The target is an anti-sigma factor antagonist from Petrotogaceae.

Target sequence: MEIVLNEVEGKKIIKISGEIDMSNIKEVKEKILDLKLSEMILDFKDVSYLDSSGIGMLISLHKTAQLKSGSLEIINIEEKIRKLFEMVGLDKILNIK

Starting antibody Fv, numbered sequentially along each chain: VH: EVQLQQSGAEIVRSGASVKLSCAASGFTLTSANIHWVKQRPEQGLEWIGWIRQQFDLLAYAPKFQGKATMTADTSSNTAYLQLSRLTSEDTAVYFCNGRIHLSPDTIEFYWGQGTTLTVSS VL: DVLMTQTPLSLPVSLGDQASISCRSSQSLVSSVGNNMLEWYLQKPGQSPKLLIYKASNRYSGVPDRFSGSGSGTDFTLKISRVEAEDLGVYYCFQTRSKYPTFGGGTKLEIK

A model of the two together, with the target as the first chain:
Amino acid sequence: MEIVLNEVEGKKIIKISGEIDMSNIKEVKEKILDLKLSEMILDFKDVSYLDSSGIGMLISLHKTAQLKSGSLEIINIEEKIRKLFEMVGLDKILNIK
Amino acid sequence: EVQLQQSGAEIVRSGASVKLSCAASGFTLTSANIHWVKQRPEQGLEWIGWIRQQFDLLAYAPKFQGKATMTADTSSNTAYLQLSRLTSEDTAVYFCNGRIHLSPDTIEFYWGQGTTLTVSS
Amino acid sequence: DVLMTQTPLSLPVSLGDQASISCRSSQSLVSSVGNNMLEWYLQKPGQSPKLLIYKASNRYSGVPDRFSGSGSGTDFTLKISRVEAEDLGVYYCFQTRSKYPTFGGGTKLEIK
Repeated sequence: MEIVLNEVEGKKIIKISGEIDMSNIKEVKEKILDLKLSEMILDFKDVSYLDSSGIGMLISLHKTAQLKSGSLEIINIEEKIRKLFEMVGLDKILNIK
Repeated sequence: EVQLQQSGAEIVRSGASVKLSCAASGFTLTSANIHWVKQRPEQGLEWIGWIRQQFDLLAYAPKFQGKATMTADTSSNTAYLQLSRLTSEDTAVYFCNGRIHLSPDTIEFYWGQGTTLTVSS
Repeated sequence: DVLMTQTPLSLPVSLGDQASISCRSSQSLVSSVGNNMLEWYLQKPGQSPKLLIYKASNRYSGVPDRFSGSGSGTDFTLKISRVEAEDLGVYYCFQTRSKYPTFGGGTKLEIK
């Protein structure tokens, strides 16, 4: 699991690679929040696995962004993970592309 | 046997609050999205909102923001709908609907029997 | 908000007739994974709604095969090939694609 901050066309994008699960969720969340971005864009292109703890983290980040008048967007989601989001209802709550 | 059992009919004074219940059996709330639906006498169905207790995730229709409050209690396996500052417009039958995903492609739908709320002057 | 328009509002039939009910949405109901997020319900007086069709065309378990759903995007149809007395009631379409799911206004299926 790796987290890299990139800049593309003037936008800061947080690239996450690998698996997001109970074993690393605390570290993943802390690294994202330590970037102190009000408008968070998560690039999920290379995210291969996401469990219920990862879903909980995304919801927590979303709520944090809303409280601070920021935003959370998730881009480049694989079809398997998109189906998981649709199953839970995240596609209706989160900004997903 | 999967079942959603709703609380009994209520008669409540205008201006008061009421809390309606939807008790699940045969499954746990953590496996379901619970929707609430309103139907006024001889009128159509209105969506109130949904809650996924597992993730503290919910949404309300704009019309019900500030009117309705959805909660859930894992220990009693029960979802709740609280309605505040009741008016005659709140007189309706209220349904809960559970949507249970067995897999990303397999979903089961269950409806409670409805609770009749009458708001008196 | 997604507006759901059902037609007709009332559909008088004789038993054995084919019936067709239309539902039109103001926005596409296609999800990011390609599902048409539309449901059809039948409600009888004093009862809960009963699911007939989900994802526009999938017949729910226990629903007779005389019920079929079709359509995609913004235009959807429920067909009943041979109406039986137990099919009488009010039909609703319901979209779950958007942030705020919405019902259509209903179509009453009744005997001529």

All structures and binding changes described here were predicted computationally, and none was checked by experiment.

## Variant 1: heavy R52N

With heavy R52N, predicted binding was sharply reduced. Arg52, in CDR-H2, had only grazed target Met87 and Val88. The variant could not be placed reliably on the target, so the contacts did not explain so large a loss. The starting design was kept.

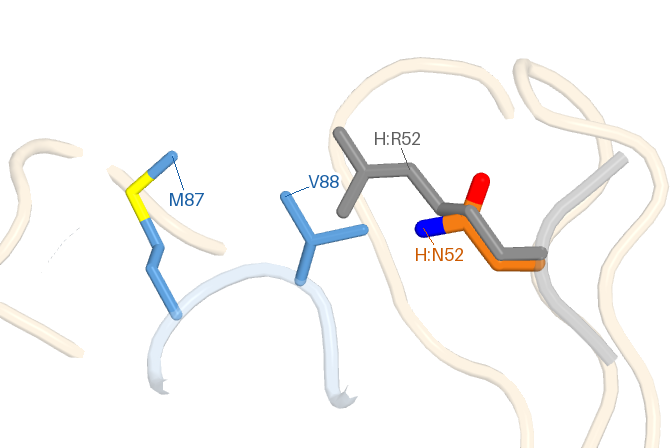
Heavy R52N, with the old side chain in gray, the new one in orange, and target Met87 and Val88 in blue. In every panel, a dashed line is a polar contact in that particular model; the text counts only contacts that most of the models share.

## Variant 2: heavy D56I/light N35Q

Heavy D56I/light N35Q left predicted binding essentially unchanged and was not kept. Heavy Asp56 had made a backbone hydrogen bond to target Lys63, and light Asn35 a hydrogen bond to target Glu86; their replacements only brushed those partners. Light Ser31 and Met37 also let go of Glu86. New contacts may have compensated, as light Ser32 hydrogen-bonded to Glu86 and heavy Asp105 formed a salt bridge with target Lys83.

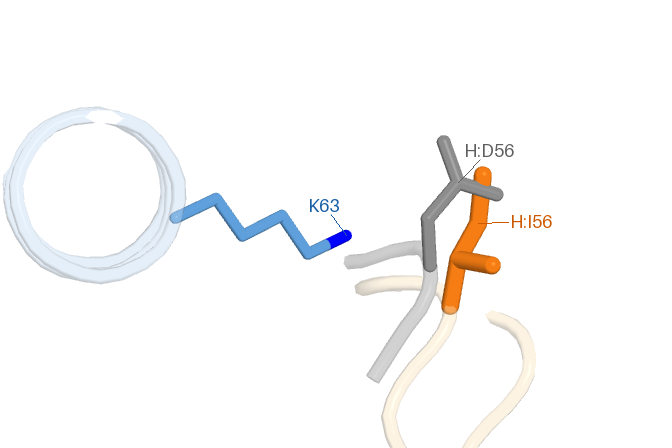
Heavy D56I beside target Lys63.

## Variant 3: heavy Q53A/light V33T

With heavy Q53A/light V33T, the modelled interface improved, and this became the running best. In CDR-L1, Val33 had packed against target Arg82 and Lys83. Thr33 lay against Arg82 and Glu86 and hydrogen-bonded to the latter, which lost its contacts with light Asn35 and Met37. Heavy Pro104 gained packing on target Lys83.

Threonine keeps valine's shape while offering a hydroxyl to the carboxylate, a plausible source of the gain. Heavy position 53 made no consistent contact before or after, but the two substitutions were not tested separately.

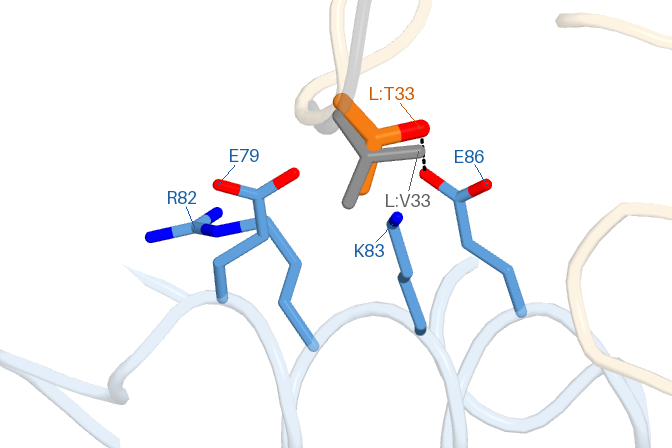
Light V33T with target Glu79, Arg82, Lys83 and Glu86.

## Variant 4: light T96Y/R97P

Light T96Y/R97P, in CDR-L3, reduced predicted binding and was dropped. Tyr96 kept the backbone hydrogen bond to target Lys92 and added packing. Pro97, replacing an arginine that scarcely reached Lys92, made another backbone hydrogen bond to it, as did light Ser98. Only the packing of light Thr33 on target Glu86 was lost, so the contacts explained the result poorly.

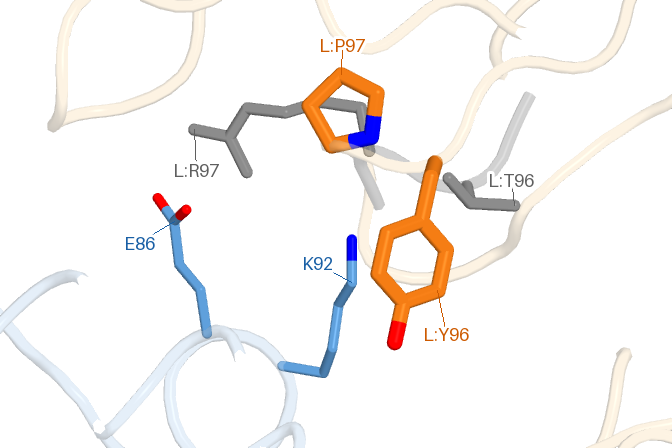
Light T96Y/R97P with target Glu86 and Lys92.

## Variant 5: heavy I100V

After heavy I100V, predicted binding was about the same, and the running best stood. Neither side chain at this CDR-H3 position engaged the target steadily. Light Thr33 picked up packing against target Lys83, without evident benefit.

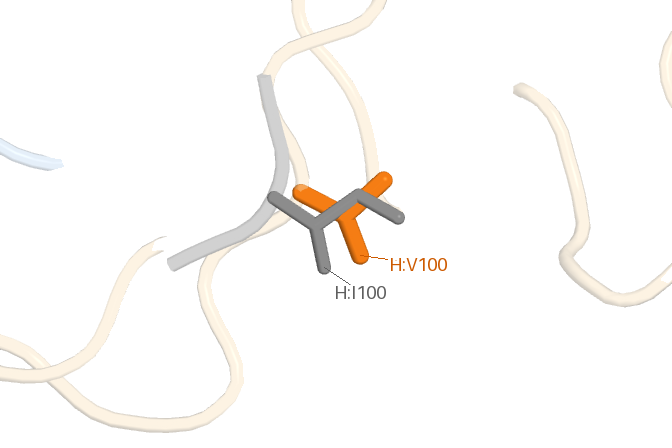
Heavy I100V, with no target residue near enough to be drawn.

## Variant 6: light T96D

Light T96D improved predicted binding and was carried forward. Asp96 retained threonine's backbone hydrogen bond to target Lys92 and added a salt bridge to it. Giving the lysine a polar side-chain partner probably helped. Elsewhere, light Thr33 gained packing on target Lys83, and light Lys99 on target Ile93.

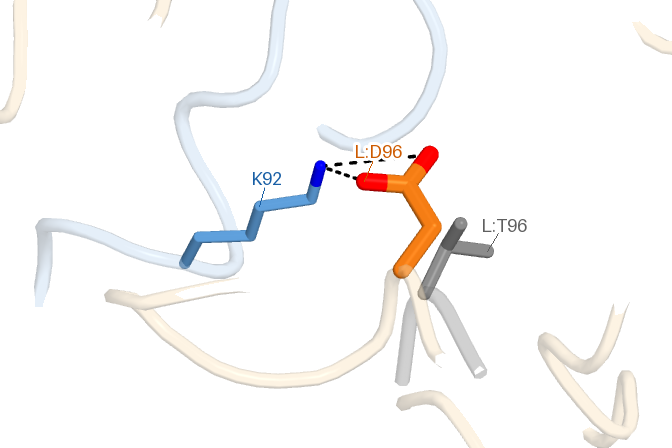
Light T96D beside target Lys92.

## Variant 7: light K99Y

With light K99Y, the modelled interface deteriorated, so Lys99 stayed. Both side chains packed against target Ile93 from CDR-L3, and the contacts offered no reason for the difference.

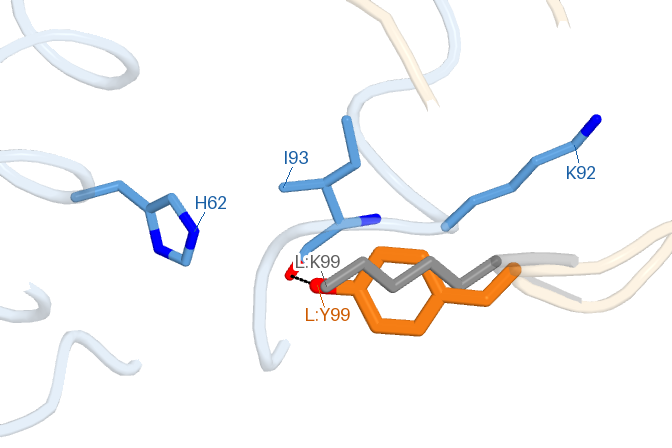
Light K99Y with target His62, Lys92 and Ile93.

## Variant 8: heavy R52S

Heavy R52S reduced predicted binding and was set aside. In the running best, Arg52 rested against target Val88, whereas serine made no lasting contact. A new salt bridge between heavy Asp56 and target Lys63 did not rescue the variant. Taken with the asparagine result, this suggested that small polar side chains suited the position poorly.

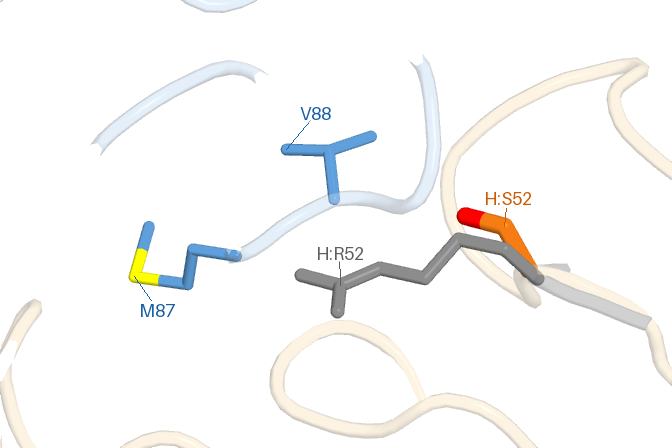
Heavy R52S with target Met87 and Val88.

## Variant 9: light S32I

Light S32I improved the modelled interface, giving a new running best. Ser32 had only skimmed target Arg82 and Asp91. Isoleucine packed against both, reached target Ile96 in a loop, and made a backbone hydrogen bond to Arg82. Heavy Trp50 also gained packing on target Lys92. The larger, nonpolar side chain probably covered surface that serine had left exposed.

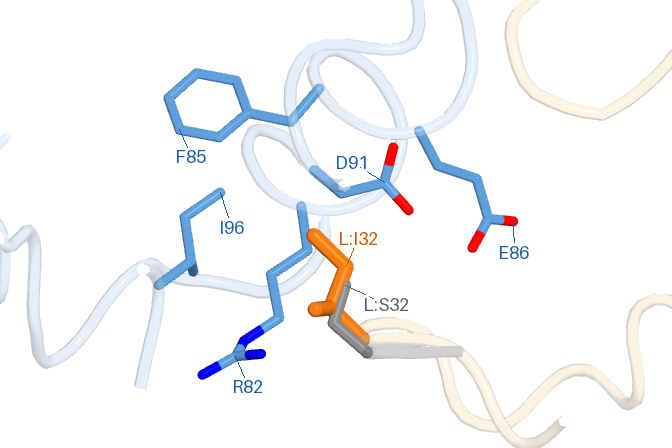
Light S32I with target Arg82, Phe85, Glu86, Asp91 and Ile96.

## Variant 10: heavy L57M/light D96N

For heavy L57M/light D96N, predicted binding was effectively unchanged, and neither substitution was retained. Heavy Met57 kept leucine's contacts with target Ile59 and Leu90 while trading Ile93 for Val88. Light Asn96 kept the backbone bond to target Lys92 and replaced the salt bridge with a hydrogen bond. A neutral partner may therefore suffice for that lysine, although the two effects could have cancelled.

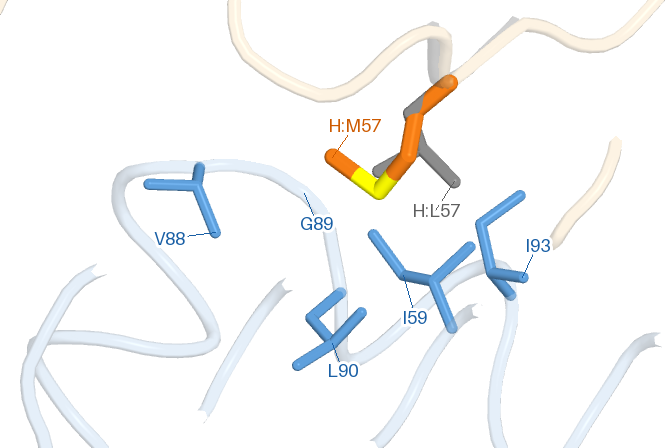
Heavy L57M with target Ile59, Val88, Gly89, Leu90 and Ile93.

## Variant 11: heavy F55V/L57W

The modelled interface deteriorated with heavy F55V/L57W, and the pair was discarded. Phe55 had spanned target Ser52, Ile55, Ile59 and Val88, but valine reached only the first two. Trp57 held target Ile59 and Ile93 but lost Leu90. Heavy Asn33 lost its hydrogen bond to the Val88 backbone and heavy Trp50 its packing on Ile93, while light Arg97 gained a bond to the backbone of target Asp91. Redistributing bulk in CDR-H2 seemingly spoiled the fit to this hydrophobic patch, though neither substitution could be blamed alone.

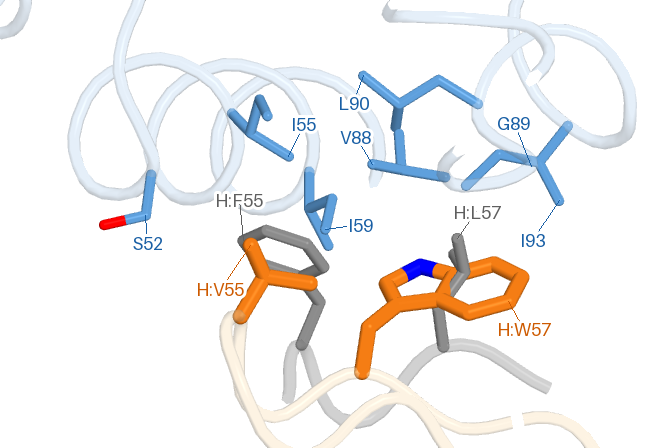
Heavy F55V/L57W with target Ser52, Ile55, Ile59, Val88, Gly89, Leu90 and Ile93.

## Variant 12: heavy H101R/light S98N

Heavy H101R/light S98N reduced predicted binding and was not adopted. In CDR-H3, His101 had packed against target Met87 and hydrogen-bonded to its backbone. Arginine kept the packing, lost the bond and brought positive charge near target Lys92. That seemed the likelier cause, since light position 98 made only glancing contact with Lys92 either way.

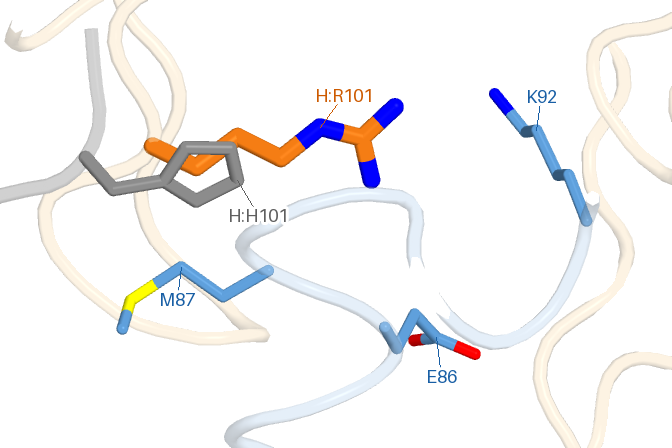
Heavy H101R with target Glu86, Met87 and Lys92.

## Variant 13: light K99Y

Light K99Y, now in the design carrying light Ile32, again reduced predicted binding and was dropped. Tyrosine preserved the packing on target Ile93, but heavy Leu57 lost its own contact there. Heavy Asn33 and His101 also lost their hydrogen bonds to the backbones of target Val88 and Met87. The ring may have been hard to accommodate, though these losses had not appeared the first time.

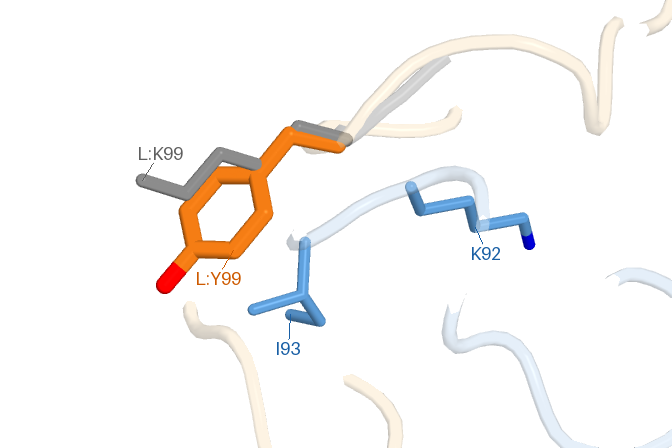
Light K99Y with target Lys92 and Ile93.

## Variant 14: heavy L57D/A59S

With heavy L57D/A59S, the modelled interface deteriorated, leaving the running best in place. Asp57 kept only target Ile59, giving up Leu90 and Ile93, and Ser59 lost alanine's faint contact with Ile93. Heavy Trp50 came off target Gly89 and Lys92, heavy Arg52 replaced heavy Asn33 in bonding to the target Val88 backbone, and heavy Phe55 gained target Gly56. A carboxylate on a hydrophobic patch was probably costly, although it was not tested alone.

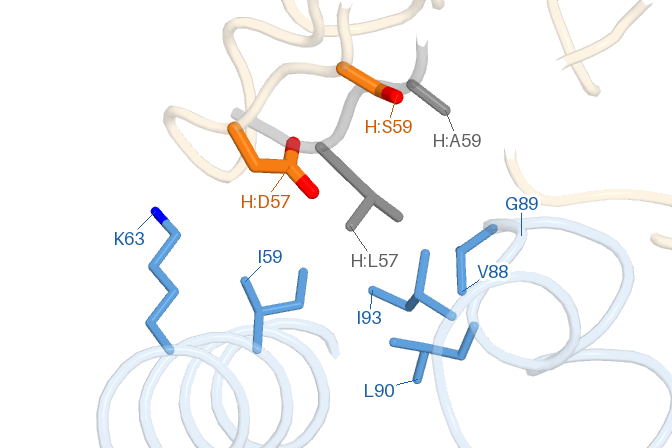
Heavy L57D/A59S with target Ile59, Lys63, Val88, Gly89, Leu90 and Ile93.

## Variant 15: heavy R52P/light S31N

Heavy R52P/light S31N made no clear difference to predicted binding and was not kept. Pro52 lost arginine's packing on target Val88, and heavy Asn33 lost its bond there. Light Asn31 hydrogen-bonded to target Glu86 as serine had. Possible compensation came from heavy Asp56, which gained a backbone hydrogen bond and a salt bridge with target Lys63, and from light Lys55, which formed a salt bridge with Glu86.

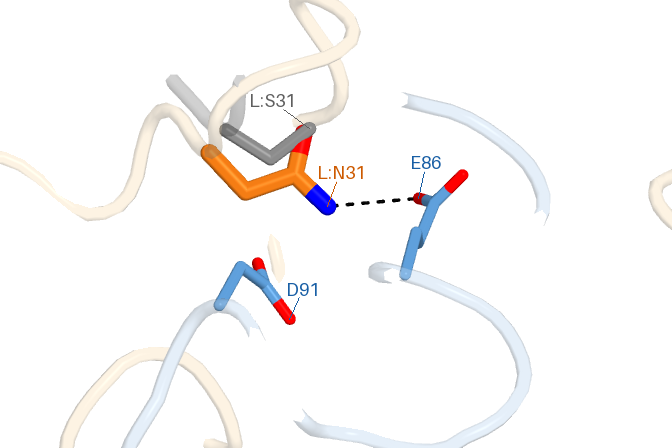
Light S31N with target Glu86 and Asp91.

## Variant 16: heavy R52L/light S31N

With heavy R52L/light S31N, predicted binding stayed about level, and the running best was retained. Leu52 preserved the packing on target Val88, and Asn31 the bond to target Glu86. Heavy Phe55, heavy Asp56 and light Ile32 gained contacts with target Gly56, Lys63 and Phe85, respectively. Meanwhile heavy Asn33 lost its bond to Val88, and heavy Trp50 its packing on target Gly89 and Lys92. Arginine thus appeared replaceable at heavy position 52, at least alongside light Asn31.

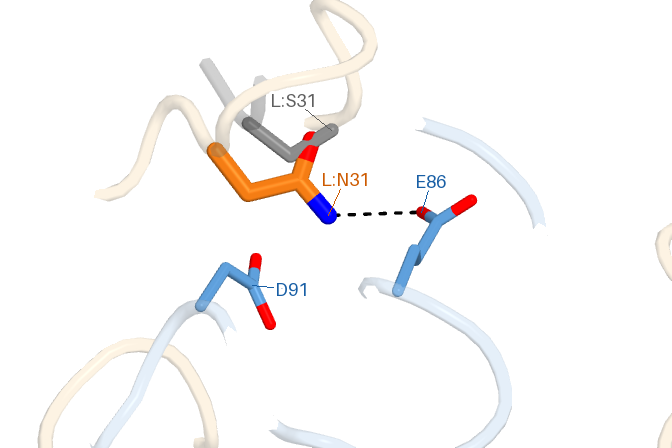
Light S31N beside target Glu86 and Asp91.

## Variant 17: heavy F55R

Heavy F55R reduced predicted binding and was rejected. Arginine touched only target Ser52, abandoning the ring's contacts with Ile55, Ile59 and Val88. A flexible, charged side chain was presumably a poor match for that nonpolar surface.

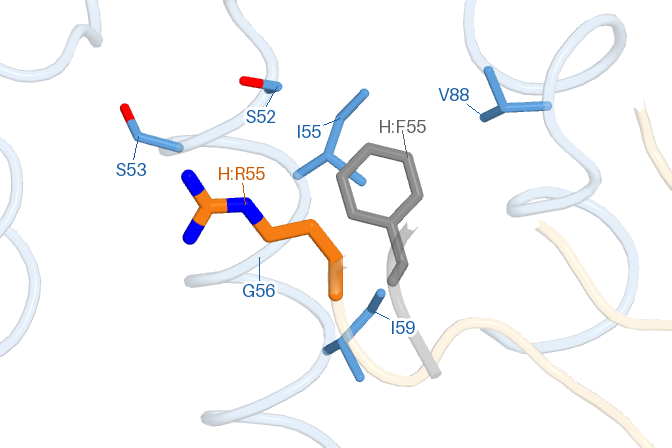
Heavy F55R with target Ser52, Ser53, Ile55, Gly56, Ile59 and Val88.

## The final design

The best design overall was variant 9, carrying heavy Q53A and light S32I/V33T/T96D. Its predicted binding was greatly improved over the start, and its interface was modelled with confidence.

Final sequence: VH: EVQLQQSGAEIVRSGASVKLSCAASGFTLTSANIHWVKQRPEQGLEWIGWIRAQFDLLAYAPKFQGKATMTADTSSNTAYLQLSRLTSEDTAVYFCNGRIHLSPDTIEFYWGQGTTLTVSS VL: DVLMTQTPLSLPVSLGDQASISCRSSQSLVSITGNNMLEWYLQKPGQSPKLLIYKASNRYSGVPDRFSGSGSGTDFTLKISRVEAEDLGVYYCFQDRSKYPTFGGGTKLEIK

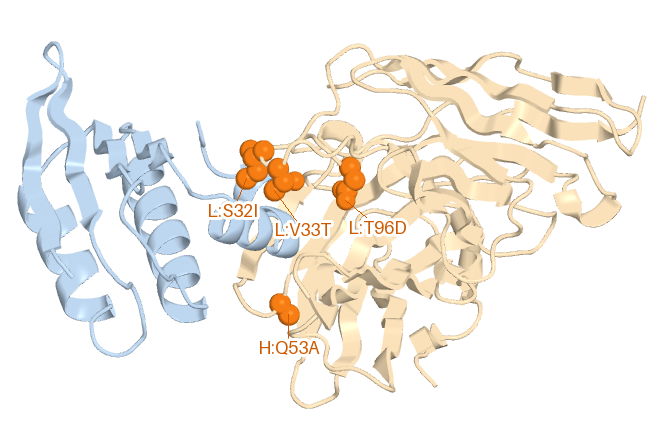
The final complex, with the target in pale blue, the binder in pale orange, and side chains that differ from the start as orange spheres.

## What the predictions favored

On the heavy chain, the predictions favored nonpolar cover for the patch around target Ile55, Ile59, Val88, Leu90 and Ile93. This came from Trp50, aromatic Phe55 and leucine, or perhaps methionine, at position 57. Heavy Asn33 and His101 hydrogen-bonded to the target backbone at Val88 and Met87, while heavy Pro104 and Asp105 engaged target Lys83.

On the light chain, they favored a nonpolar side chain at position 32 reaching target Arg82, Asp91 and Ile96, and hydrogen-bond donors around target Glu86, supplied by Ser31, Thr33 and Asn35. Aspartate, or possibly asparagine, at position 96 suited target Lys92.

The predictions argued against arginine at heavy 55, small polar residues at heavy 52 and tyrosine at light 99. Paired substitutions also cast doubt on shrinking heavy 55, on charge or great bulk at heavy 57, and on arginine at heavy 101. Light T96Y/R97P showed that added contacts alone did not ensure better predicted binding.